# Reshaping a minibinder's interface with adenylate kinase

The surface of adenylate kinase that this minibinder covers is rich in arginine, with a hydrophobic patch and loops whose backbone is open to hydrogen bonding. The 68-residue binder meets it with an aromatic stretch of its first helix, an acidic second helix, and neighbouring strands and loops.

Target sequence: MNLQRDRSAWLHGPEHRCQQPPPHVTQPRRIVLLGAPGVGKGTQAALLSAALGACHLSTGDIFRLARATSPRDLTPAMHVAIERMGRGELVSDETVLLIVRERLSCLTCRGGFLLDGFPRTVPQAAALDVLLQHAGVGIDAIISYELPEPEIIARIGGRRTCPLCKAVFHTQLRAPRRAGYCDTCGTELVLRDDDQPGAVHVRQNAYLESTAPLLAYYSNQGLLVHVSATGTPEEVFARSSLALATFFGS

Starting binder: DEELKEVEVILRDGFVIELKVKASDVTKDSIRAVLARFLFYYFDDDFDEFDIFFVKRRGGSYRIRVEE

This is the structural model for those sequences.
């Protein structure tokens, strides 16, 4: 059974409220999730959300929704973000902070949170710290999901894509009924150019260059928890649970 | 040379992003690096969910399709 938390206030911003109260959580936790593309962070966010009762707060979801929103329904900060996005530009740290501040009720929610996609820079992290301090709460831990590049390459190397209908399979995780062929149209599946080792290397390097200062920032605060993303989602989740229990002193 | 070329990136929902890259860097790897930083920043994107297609337009411009 999928017991989804109501995220209306997070997705839509300051004029929206969640209609379902968060579950009662004896000790709410406010956690930031970090991880390179391909480590499976989204799967872990869903598992942790269910286990902790914390709402999964993804800024990526906000930006995806805003792309489909009429410009007249966007706040000024979000309007700036969508315009810069269309020009291939990153928004300023100040604009992203305004967007997150529009959702302050979610950051102070009695259920806690799993924050994903923000912060992305040290200035954003510092500003988040100030925002939470003024609201009387704080971050309890940062989880960094880590997977060595060879394992990322191997994991993505199992992906197969139908060139005709674009359906995606994985030789181990979502195998087609007939090996090597699309379930829908019967077309021979391919390994995409973007799933080749060289392409994965480029994406991994972009992540490491952009994220290293943020990891150092949180490590210096004593908040950083490293979790290996090797293995099945269940194995990674067990490591997350153990690491958090150890970190919080249980 | 420092001449900038426009690369159109088209998301699955039809949203268009105009990237500007150096002419000397109009290669798959250079465009992937720009896209990786951009997609990660906005969407915390796990490239597992994206297809990137290069479509060269007349006049040297590129069209890239990114699907979620």
């Amino acid at each position: 059974m999928n017991l989804q938390r109501d995220r209306s206030a997070w997705l839509h911003g300051p004029e929206h409220r969640c209609q379902q109260p968060p579950p009662h959580v004896t000790q709410p936790r406010r956690i930031v999730l970090l991880g390179a593309p391909g480590v499976g962070k989204g799967t872990q966010a869903a598992l942790l959300s269910a286990a902790l009762g914390a709402c999964h707060l993804s800024t990526g979801d906000i930006f995806r929704l805003a792309r489909a929103t009429s410009p007249r329904d966007l706040t000024p900060a979000m309007h700036v973000a969508i315009e810069r996005m269309g020009r291939g530009e990153l928004v300023s740290d100040e604009t992203v902070l305004l967007i997150v501040r529009e959702r302050l009720s979610c950051l102070t929610c009695r259920g806690g949170f799993l924050l994903d996609g923000f912060p992305r820079t040290v200035p954003q992290a510092a500003a988040l710290d100030v925002l939470l301090q003024h609201a009387g709460v704080g971050i309890d831990a940062i989880i960094s999901y880590e997977l060595p590049e060879p394992e990322i390459i191997a994991r993505i190397g199992g992906r197969r894509t139908c060139p005709l209908c674009k359906a995606v399979f994985h030789t181990q995780l979502r195998a087609p009924r007939r090996a090597g062929y699309c379930d829908t149209c019967g077309t021979e599946l391919v390994l995409r150019d973007d799933d080749q080792p060289g392409a994965v290397h480029v994406r991994q390097n972009a992540y490491l260059e952009s994220t290293a200062p943020l990891l150092a920032y949180y490590s210096n605060q004593g908040l950083l928890v490293h979790v290996s993303a090797t293995g099945t989602p269940e194995e990674v989740f067990a490591r997350s649970s153990l690491a958090l229990a150890t970190f919080f002193g249980s | 040379d420092e001449e900038l070329k426009e690369v159109e990136v088209i998301l699955r929902d039809g949203f268009v992003i105009e990237l500007k890259v150096k002419a000397s860097d109009v290669t798959k790897d250079s465009i992937r690096a720009v896209l990786a930083r951009f997609l990660f920043y906005y969407f915390d994107d796990d490239f597992d969910e994206f297809d990137i297609f290069f479509v060269k337009r007349r006049g040297g411009s590129y069209r890239i399709r990114v699907e979620e």

All structures and outcomes here come from computational prediction, and none is measured. Each candidate is built on the template, the best design so far. Changes always name binder residues, and the partners they touch belong to the target.

## 1. p.Asp13Leu/p.Val16Leu/p.Tyr42Ala

Loop residue Asp13 forms a salt bridge with target Arg67, and strand residue Val16 grazes Gly86. Tyr42, in the first helix, lies against target Phe63, Met85 and Leu90 and hydrogen-bonds to the Glu89 and Val91 backbones.

Of the two designs, the template is predicted to be the far better binder. The candidate has no reliable pose, plausibly in part because alanine leaves the hydrophobic patch uncovered.

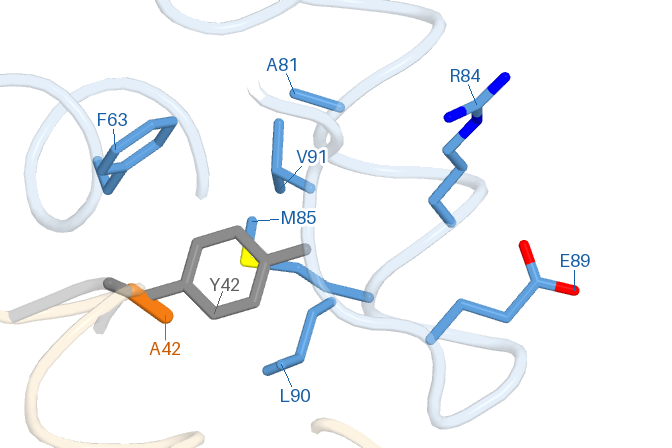
Binder p.Tyr42Ala, old side chain gray and new orange, with target residues including Phe63, Met85 and Val91 in blue. Only one of the repeated predictions is pictured each time, with dashes for its possible hydrogen bonds; the text goes by what most predictions agree on, which may be fewer bonds.

## 2. p.Tyr41Phe/p.Asp44Lys/p.Glu68Trp

First-helix Tyr41 hydrogen-bonds to target Gln124 and the Val91 backbone. In the binder's loops, Asp44 pairs with target Lys41 and Arg120, and Glu68 with Arg64 and Arg67.

As a result of these changes, predicted affinity falls, and the binder's placement becomes uncertain. Losing the hydroxyl and the salt bridges may contribute, as may putting lysine among positive charges.

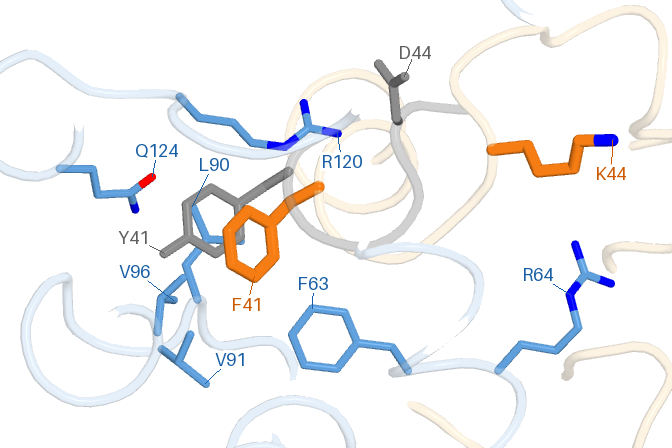
Binder p.Tyr41Phe/p.Asp44Lys with target Val91, Arg120 and Gln124.

## 3. p.Asp29Lys/p.Tyr41Leu/p.Phe47Met

First-helix Asp29 touches target Val202, Tyr41 rests against Leu90, Val91 and Arg120, and second-helix Phe47 contacts Arg192 and Arg203.

This variant is expected to lose affinity. Lys29 and Met47 make no lasting contact, and Leu41 has only a backbone hydrogen bond to target Arg120. The lost rings probably fill space that their replacements cannot.

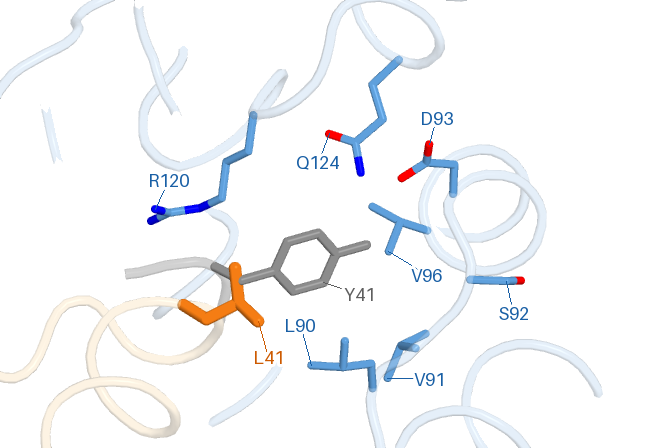
Binder p.Tyr41Leu with target Leu90, Val91, Arg120 and Gln124.

## 4. p.Leu11Glu/p.Ile17His/p.Asp51His

All three positions lie in strands. Leu11 leans on target Arg67, Ile17 brushes the Met85 region, and Asp51 forms a salt bridge with Arg192.

Given these changes, modelled binding drops sharply. No dependable pose emerges, but a mostly neutral histidine would likely replace aspartate poorly beside arginine.

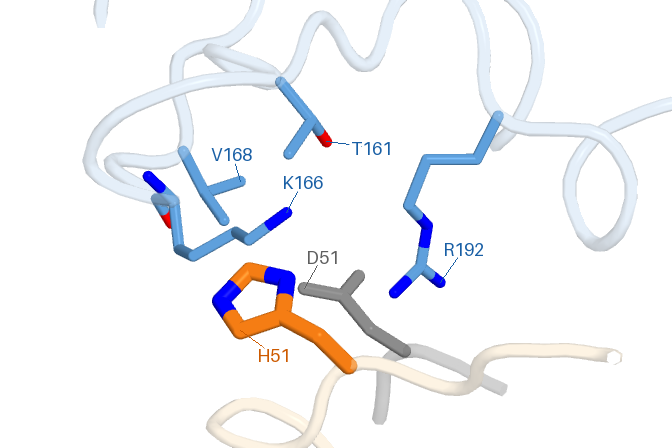
Binder p.Asp51His, laid onto the template's pose, with target Lys166 and Arg192.

## 5. p.Phe40Tyr/p.Phe43Tyr

In the first helix, Phe40 sits against target Pro37, Arg120 and Tyr207, and Phe43 against Phe63, Arg64, Arg67 and Met85.

Between template and variant, the better predicted binder is the template. Tyr40 adds hydrogen bonds to target Arg120 and the Gly35 backbone, and Tyr43 to Arg67. However, binder Tyr42 loses some packing and Asp44 loses its salt bridge to target Lys41, which may outweigh the gains.

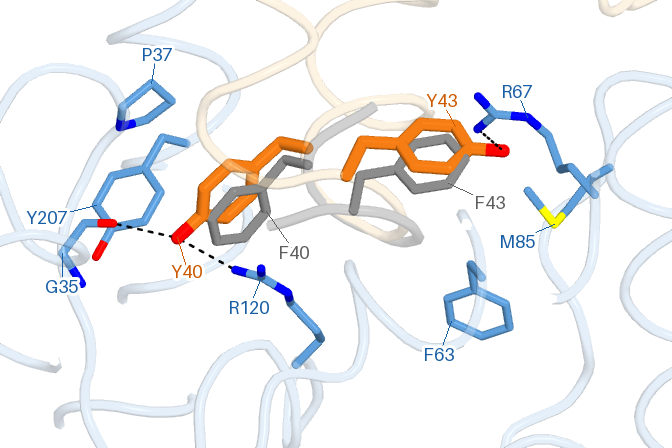
Binder p.Phe40Tyr/p.Phe43Tyr with target Gly35, Arg67 and Arg120.

## 6. p.Phe15Arg/p.Phe38Asp

Strand residue Phe15 covers target Arg67, Ile82, Met85 and Gly86, while first-helix Phe38 meets Met85 and Gly88.

With this pair of changes, much predicted affinity is lost. The pose is unresolved, but charged side chains probably suit the nonpolar surface around target Met85 poorly.

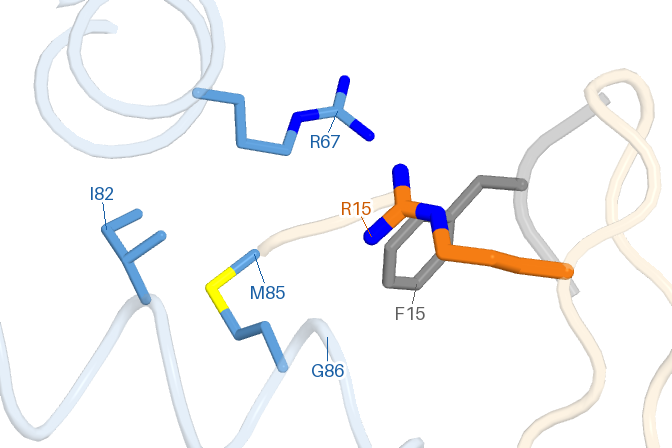
Binder p.Phe15Arg with target Arg67, Ile82 and Met85.

## 7. p.Asp46Val/p.Glu49Arg/p.Phe50Thr

In the second helix, Asp46 touches target Pro37 and hydrogen-bonds to the Gly38 backbone, while Glu49 skims Arg159. The backbone of loop residue Phe50 bonds to Arg192.

The variant is expected to keep roughly the affinity of the template, which stays in place. Val46 grazes target Arg64 and Arg49 skims Arg159. Thr50 retains the backbone bond, which apparently needs no aromatic ring.

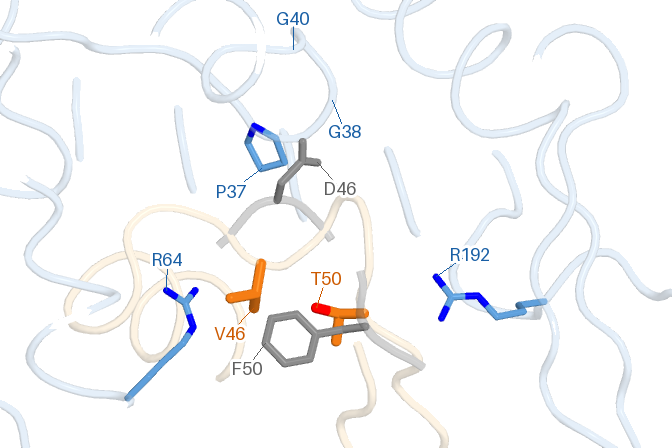
Binder p.Asp46Val/p.Phe50Thr with target Pro37, Gly38 and Arg192.

## 8. p.Phe15Asn/p.Asp46Ala

Phe15 lies over target Arg67, Ile82 and Met85, and Asp46 meets Pro37 and Gly38.

Computed binding stays about level, and the template is kept. Asn15 only brushes target Arg67, as Ala46 does Arg64, suggesting that neither original side chain is essential.

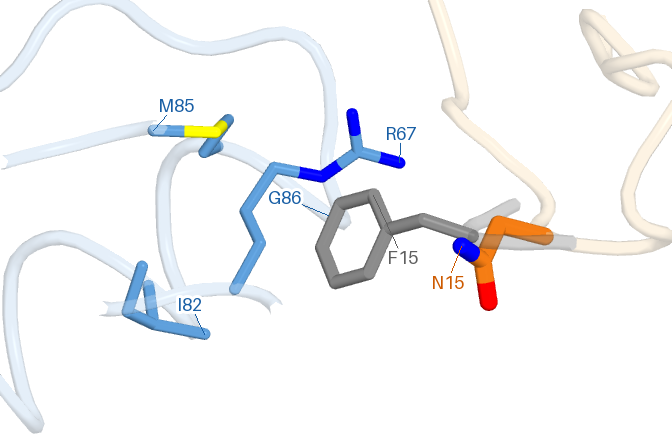
Binder p.Phe15Asn with target Arg67, Ile82 and Met85.

## 9. p.Asp29Ser/p.Asp44Gly/p.Arg58Lys

Asp29 touches target Val202. Asp44 pairs with target Lys41 and Arg120 but also sits near the negative Asp116. Loop residue Arg58 has no regular partner.

Of the two designs, the better predicted binder is the variant, which becomes the template. Gly44 grazes target Arg120, while Ser29 and Lys58 make no lasting contact. Binder Asp45 now rests against target Lys41, and Asp46 against Arg64. Glycine may relieve repulsion and let the loop settle, though its effect is not isolated.

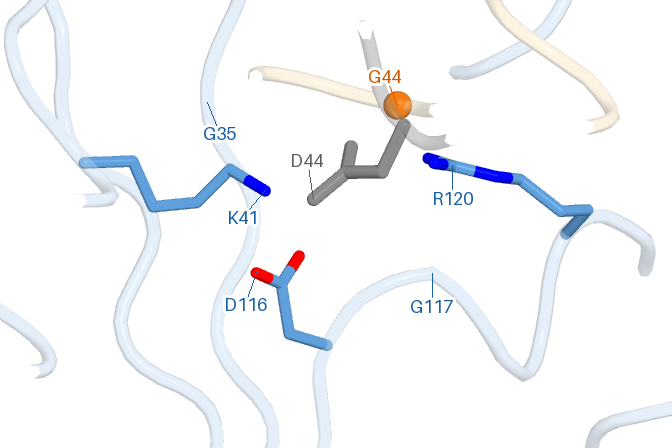
Binder p.Asp44Gly with target Lys41, Asp116 and Arg120.

## 10. p.Phe43Glu/p.Asp45Tyr/p.Glu67Gln

Phe43 nestles among target Phe63, Arg64, Arg67 and Met85. Second-helix Asp45 contacts target Lys41 and the Gly42 backbone, and strand residue Glu67 pairs with Lys166.

As a result of the changes, predicted affinity falls steeply. Glu43 gains a salt bridge to target Arg67, but Tyr45 merely brushes Pro37 and Gln67 disengages. The new charge pair apparently cannot repay the lost packing and polar contacts.

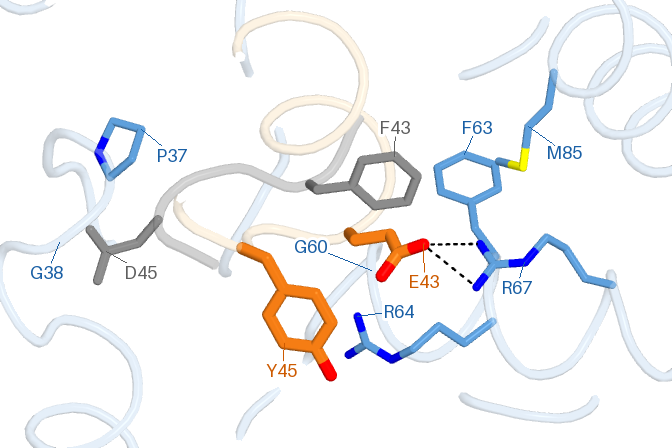
Binder p.Phe43Glu/p.Asp45Tyr with target Pro37, Phe63 and Arg67.

## 11. p.Tyr41Trp/p.Gly44Asp/p.Glu49Trp

Tyr41 hydrogen-bonds to target Val91 and Gln124, Gly44 lightly touches Arg120, and Glu49 skims Arg192.

This variant is predicted to lose affinity. Trp41 still packs but gives up those hydrogen bonds, and Trp49 lies against target Arg159 and His170. Asp44 regains its salt bridges along with its closeness to target Asp116. That repulsion and the missing hydroxyl are both plausible costs.

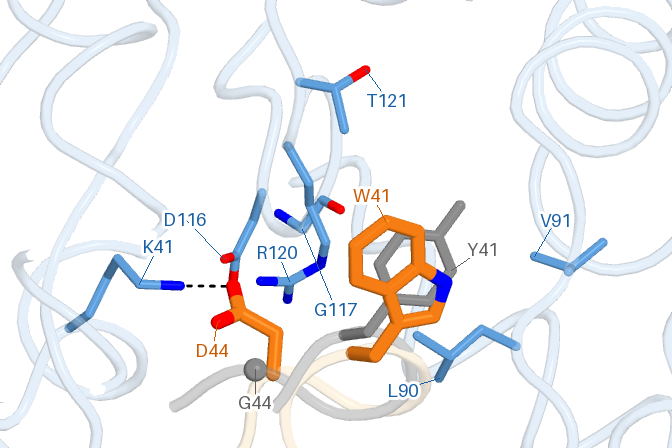
Binder p.Tyr41Trp/p.Gly44Asp with target Val91, Asp116 and Arg120.

## 12. p.Asp13Ile/p.Tyr42Leu

Asp13 pairs with target Arg67, while Tyr42 covers Phe63 and Met85 and bonds to the Glu89 and Val91 backbones.

Given these changes, modelled binding drops greatly, with no credible pose. Leucine is hydrophobic but offers neither ring nor hydroxyl, and the lost salt bridge may also matter.

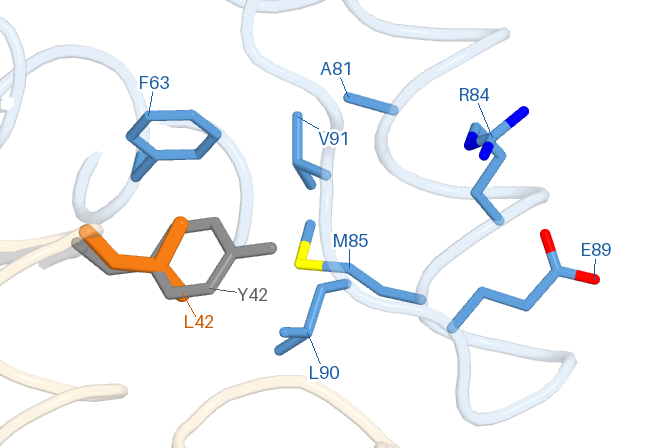
Binder p.Tyr42Leu with target Phe63, Glu89 and Val91.

## 13. p.Leu11Tyr/p.Tyr42Asn

Leu11 rests on target Arg67, and Tyr42 occupies the patch formed by Phe63, Met85, Leu90 and Val91.

Between the two designs, predictions strongly favor the template. The candidate cannot be placed reliably. Asparagine can hydrogen-bond but is probably too short and polar for this patch, though the added bulk at binder position 11 could contribute.

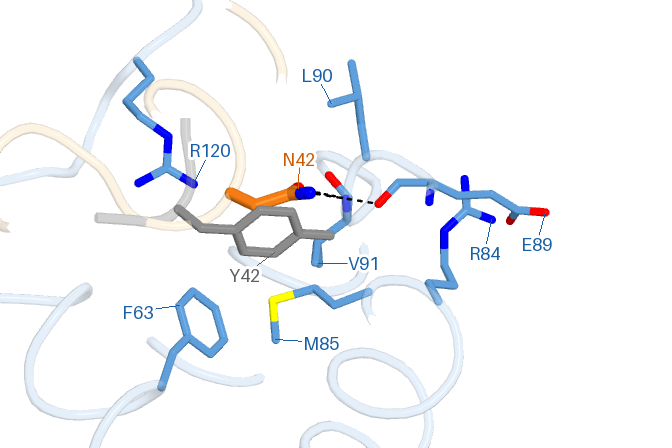
Binder p.Tyr42Asn with target Phe63, Met85 and Leu90.

## 14. p.Phe40Tyr/p.Phe43Tyr/p.Phe47Tyr

Phe40 contacts target Pro37, Arg120 and Tyr207, Phe43 the cluster around Phe63, and Phe47 Pro37 and Arg203.

As a result of these changes, predicted affinity is gained, and this candidate becomes the template. Tyr40 adds hydrogen bonds to target Gly35 and Arg120, and Tyr43 to Arg67. Tyr47 keeps the same partners, while binder Asp51 gains a salt bridge to target Lys166. The first two changes fare worse in candidate 5, so the difference presumably lies in Tyr47, the newer template, or both.

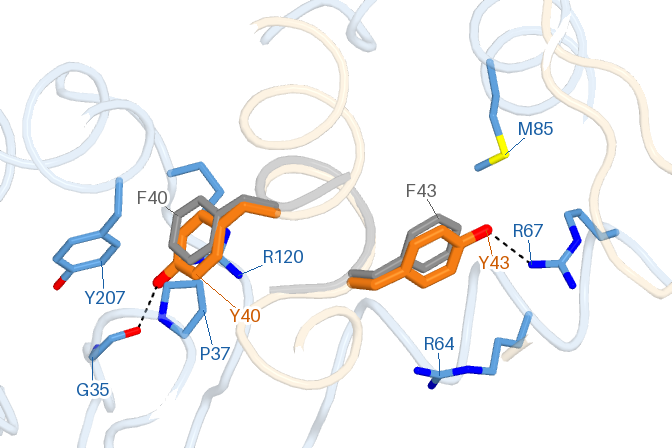
Binder p.Phe40Tyr/p.Phe43Tyr with target Gly35, Arg64, Arg67 and Arg120.

## 15. p.Arg32His/p.Gly44Asp

First-helix Arg32 forms a salt bridge with target Asp194 and lies along Ala199 and Val202. Gly44 grazes Arg120.

The variant is expected to lose much of its affinity, and its pose is uncertain. Histidine likely lacks the reach and charge for target Asp194, while aspartate may renew the repulsion from Asp116.

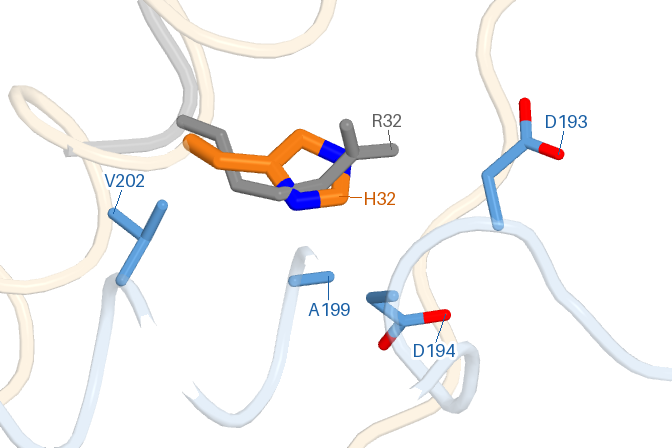
Binder p.Arg32His with target Asp194, Ala199 and Val202.

## 16. p.Phe38Tyr/p.Tyr47Phe

Phe38 sits against target Met85, Gly88 and Glu89, and Tyr47 against Pro37 and Arg203.

With these changes, computed binding drops sharply. Tyr38 adds a hydrogen bond to the target's Met85 backbone, but Phe47 loses contact, and salt bridges to target Glu209 and Lys166 disappear. The binder may sit differently, and either change could be responsible.

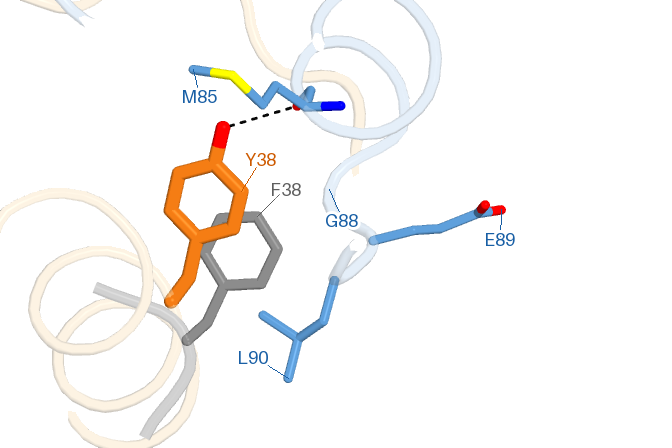
Binder p.Phe38Tyr with target Met85, Gly88 and Glu89.

## 17. p.Leu39Phe/p.Asp46Glu

First-helix Leu39 has no consistent target contact. Asp46 pairs with target Arg64, close to the negative Asp61.

Of the two designs, the better predicted binder is the variant, and both changes are kept. Glu46 has the same charged neighbours, and Phe39 likewise finds no partner. Binder Leu19 now meets target Gly88, and Tyr43 meets Phe63, but other contacts vanish, so the contacts do not clearly explain the gain.

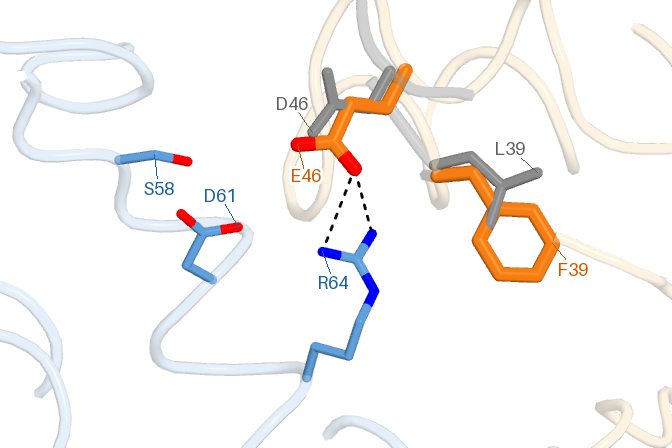
Binder p.Leu39Phe/p.Asp46Glu with target Ser58, Asp61 and Arg64.

## What this target wants from a binder

Candidate 17 is the best design overall and is predicted to bind far better than the start. It carries p.Asp29Ser/p.Leu39Phe/p.Phe40Tyr/p.Phe43Tyr/p.Asp44Gly/p.Asp46Glu/p.Phe47Tyr/p.Arg58Lys.

Final binder: DEELKEVEVILRDGFVIELKVKASDVTKSSIRAVLARFFYYYYGDEYDEFDIFFVKRKGGSYRIRVEE

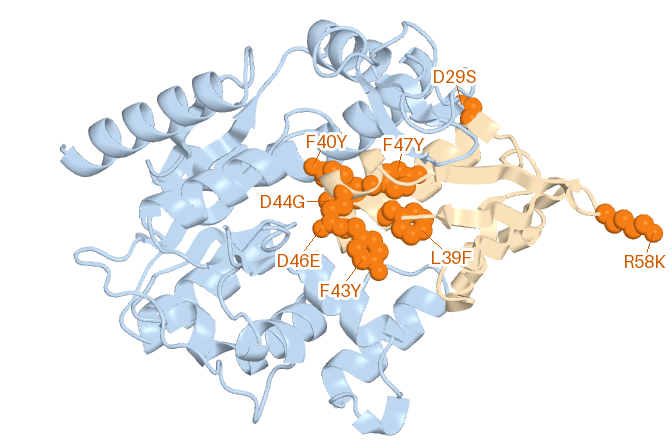
The final complex, target pale blue and binder pale orange, with side chains that differ from the start as orange spheres.

Every candidate combines changes, so lessons about single positions are inferences. The predictions favor an aromatic centre, with binder Tyr41 and Tyr42 both packing and hydrogen-bonding at the target's Glu89–Val91 loop, and Phe38 beside target Met85. They favor tyrosines at binder positions 40 and 43 when Tyr47 and Gly44 accompany them.

Around this centre, the favored designs keep complementary charges: binder Arg32 for target Asp194, and acids at binder positions 13, 45, 51 and 68 for the target's arginines and lysines. Binder positions 15, 46, 49 and 50 tolerate some substitution.

The predictions disfavor designs that shrink binder Tyr42, replace Tyr41, or put charge at positions 38, 43 or 44. They also caution against trading established packing for a new hydrogen bond or salt bridge.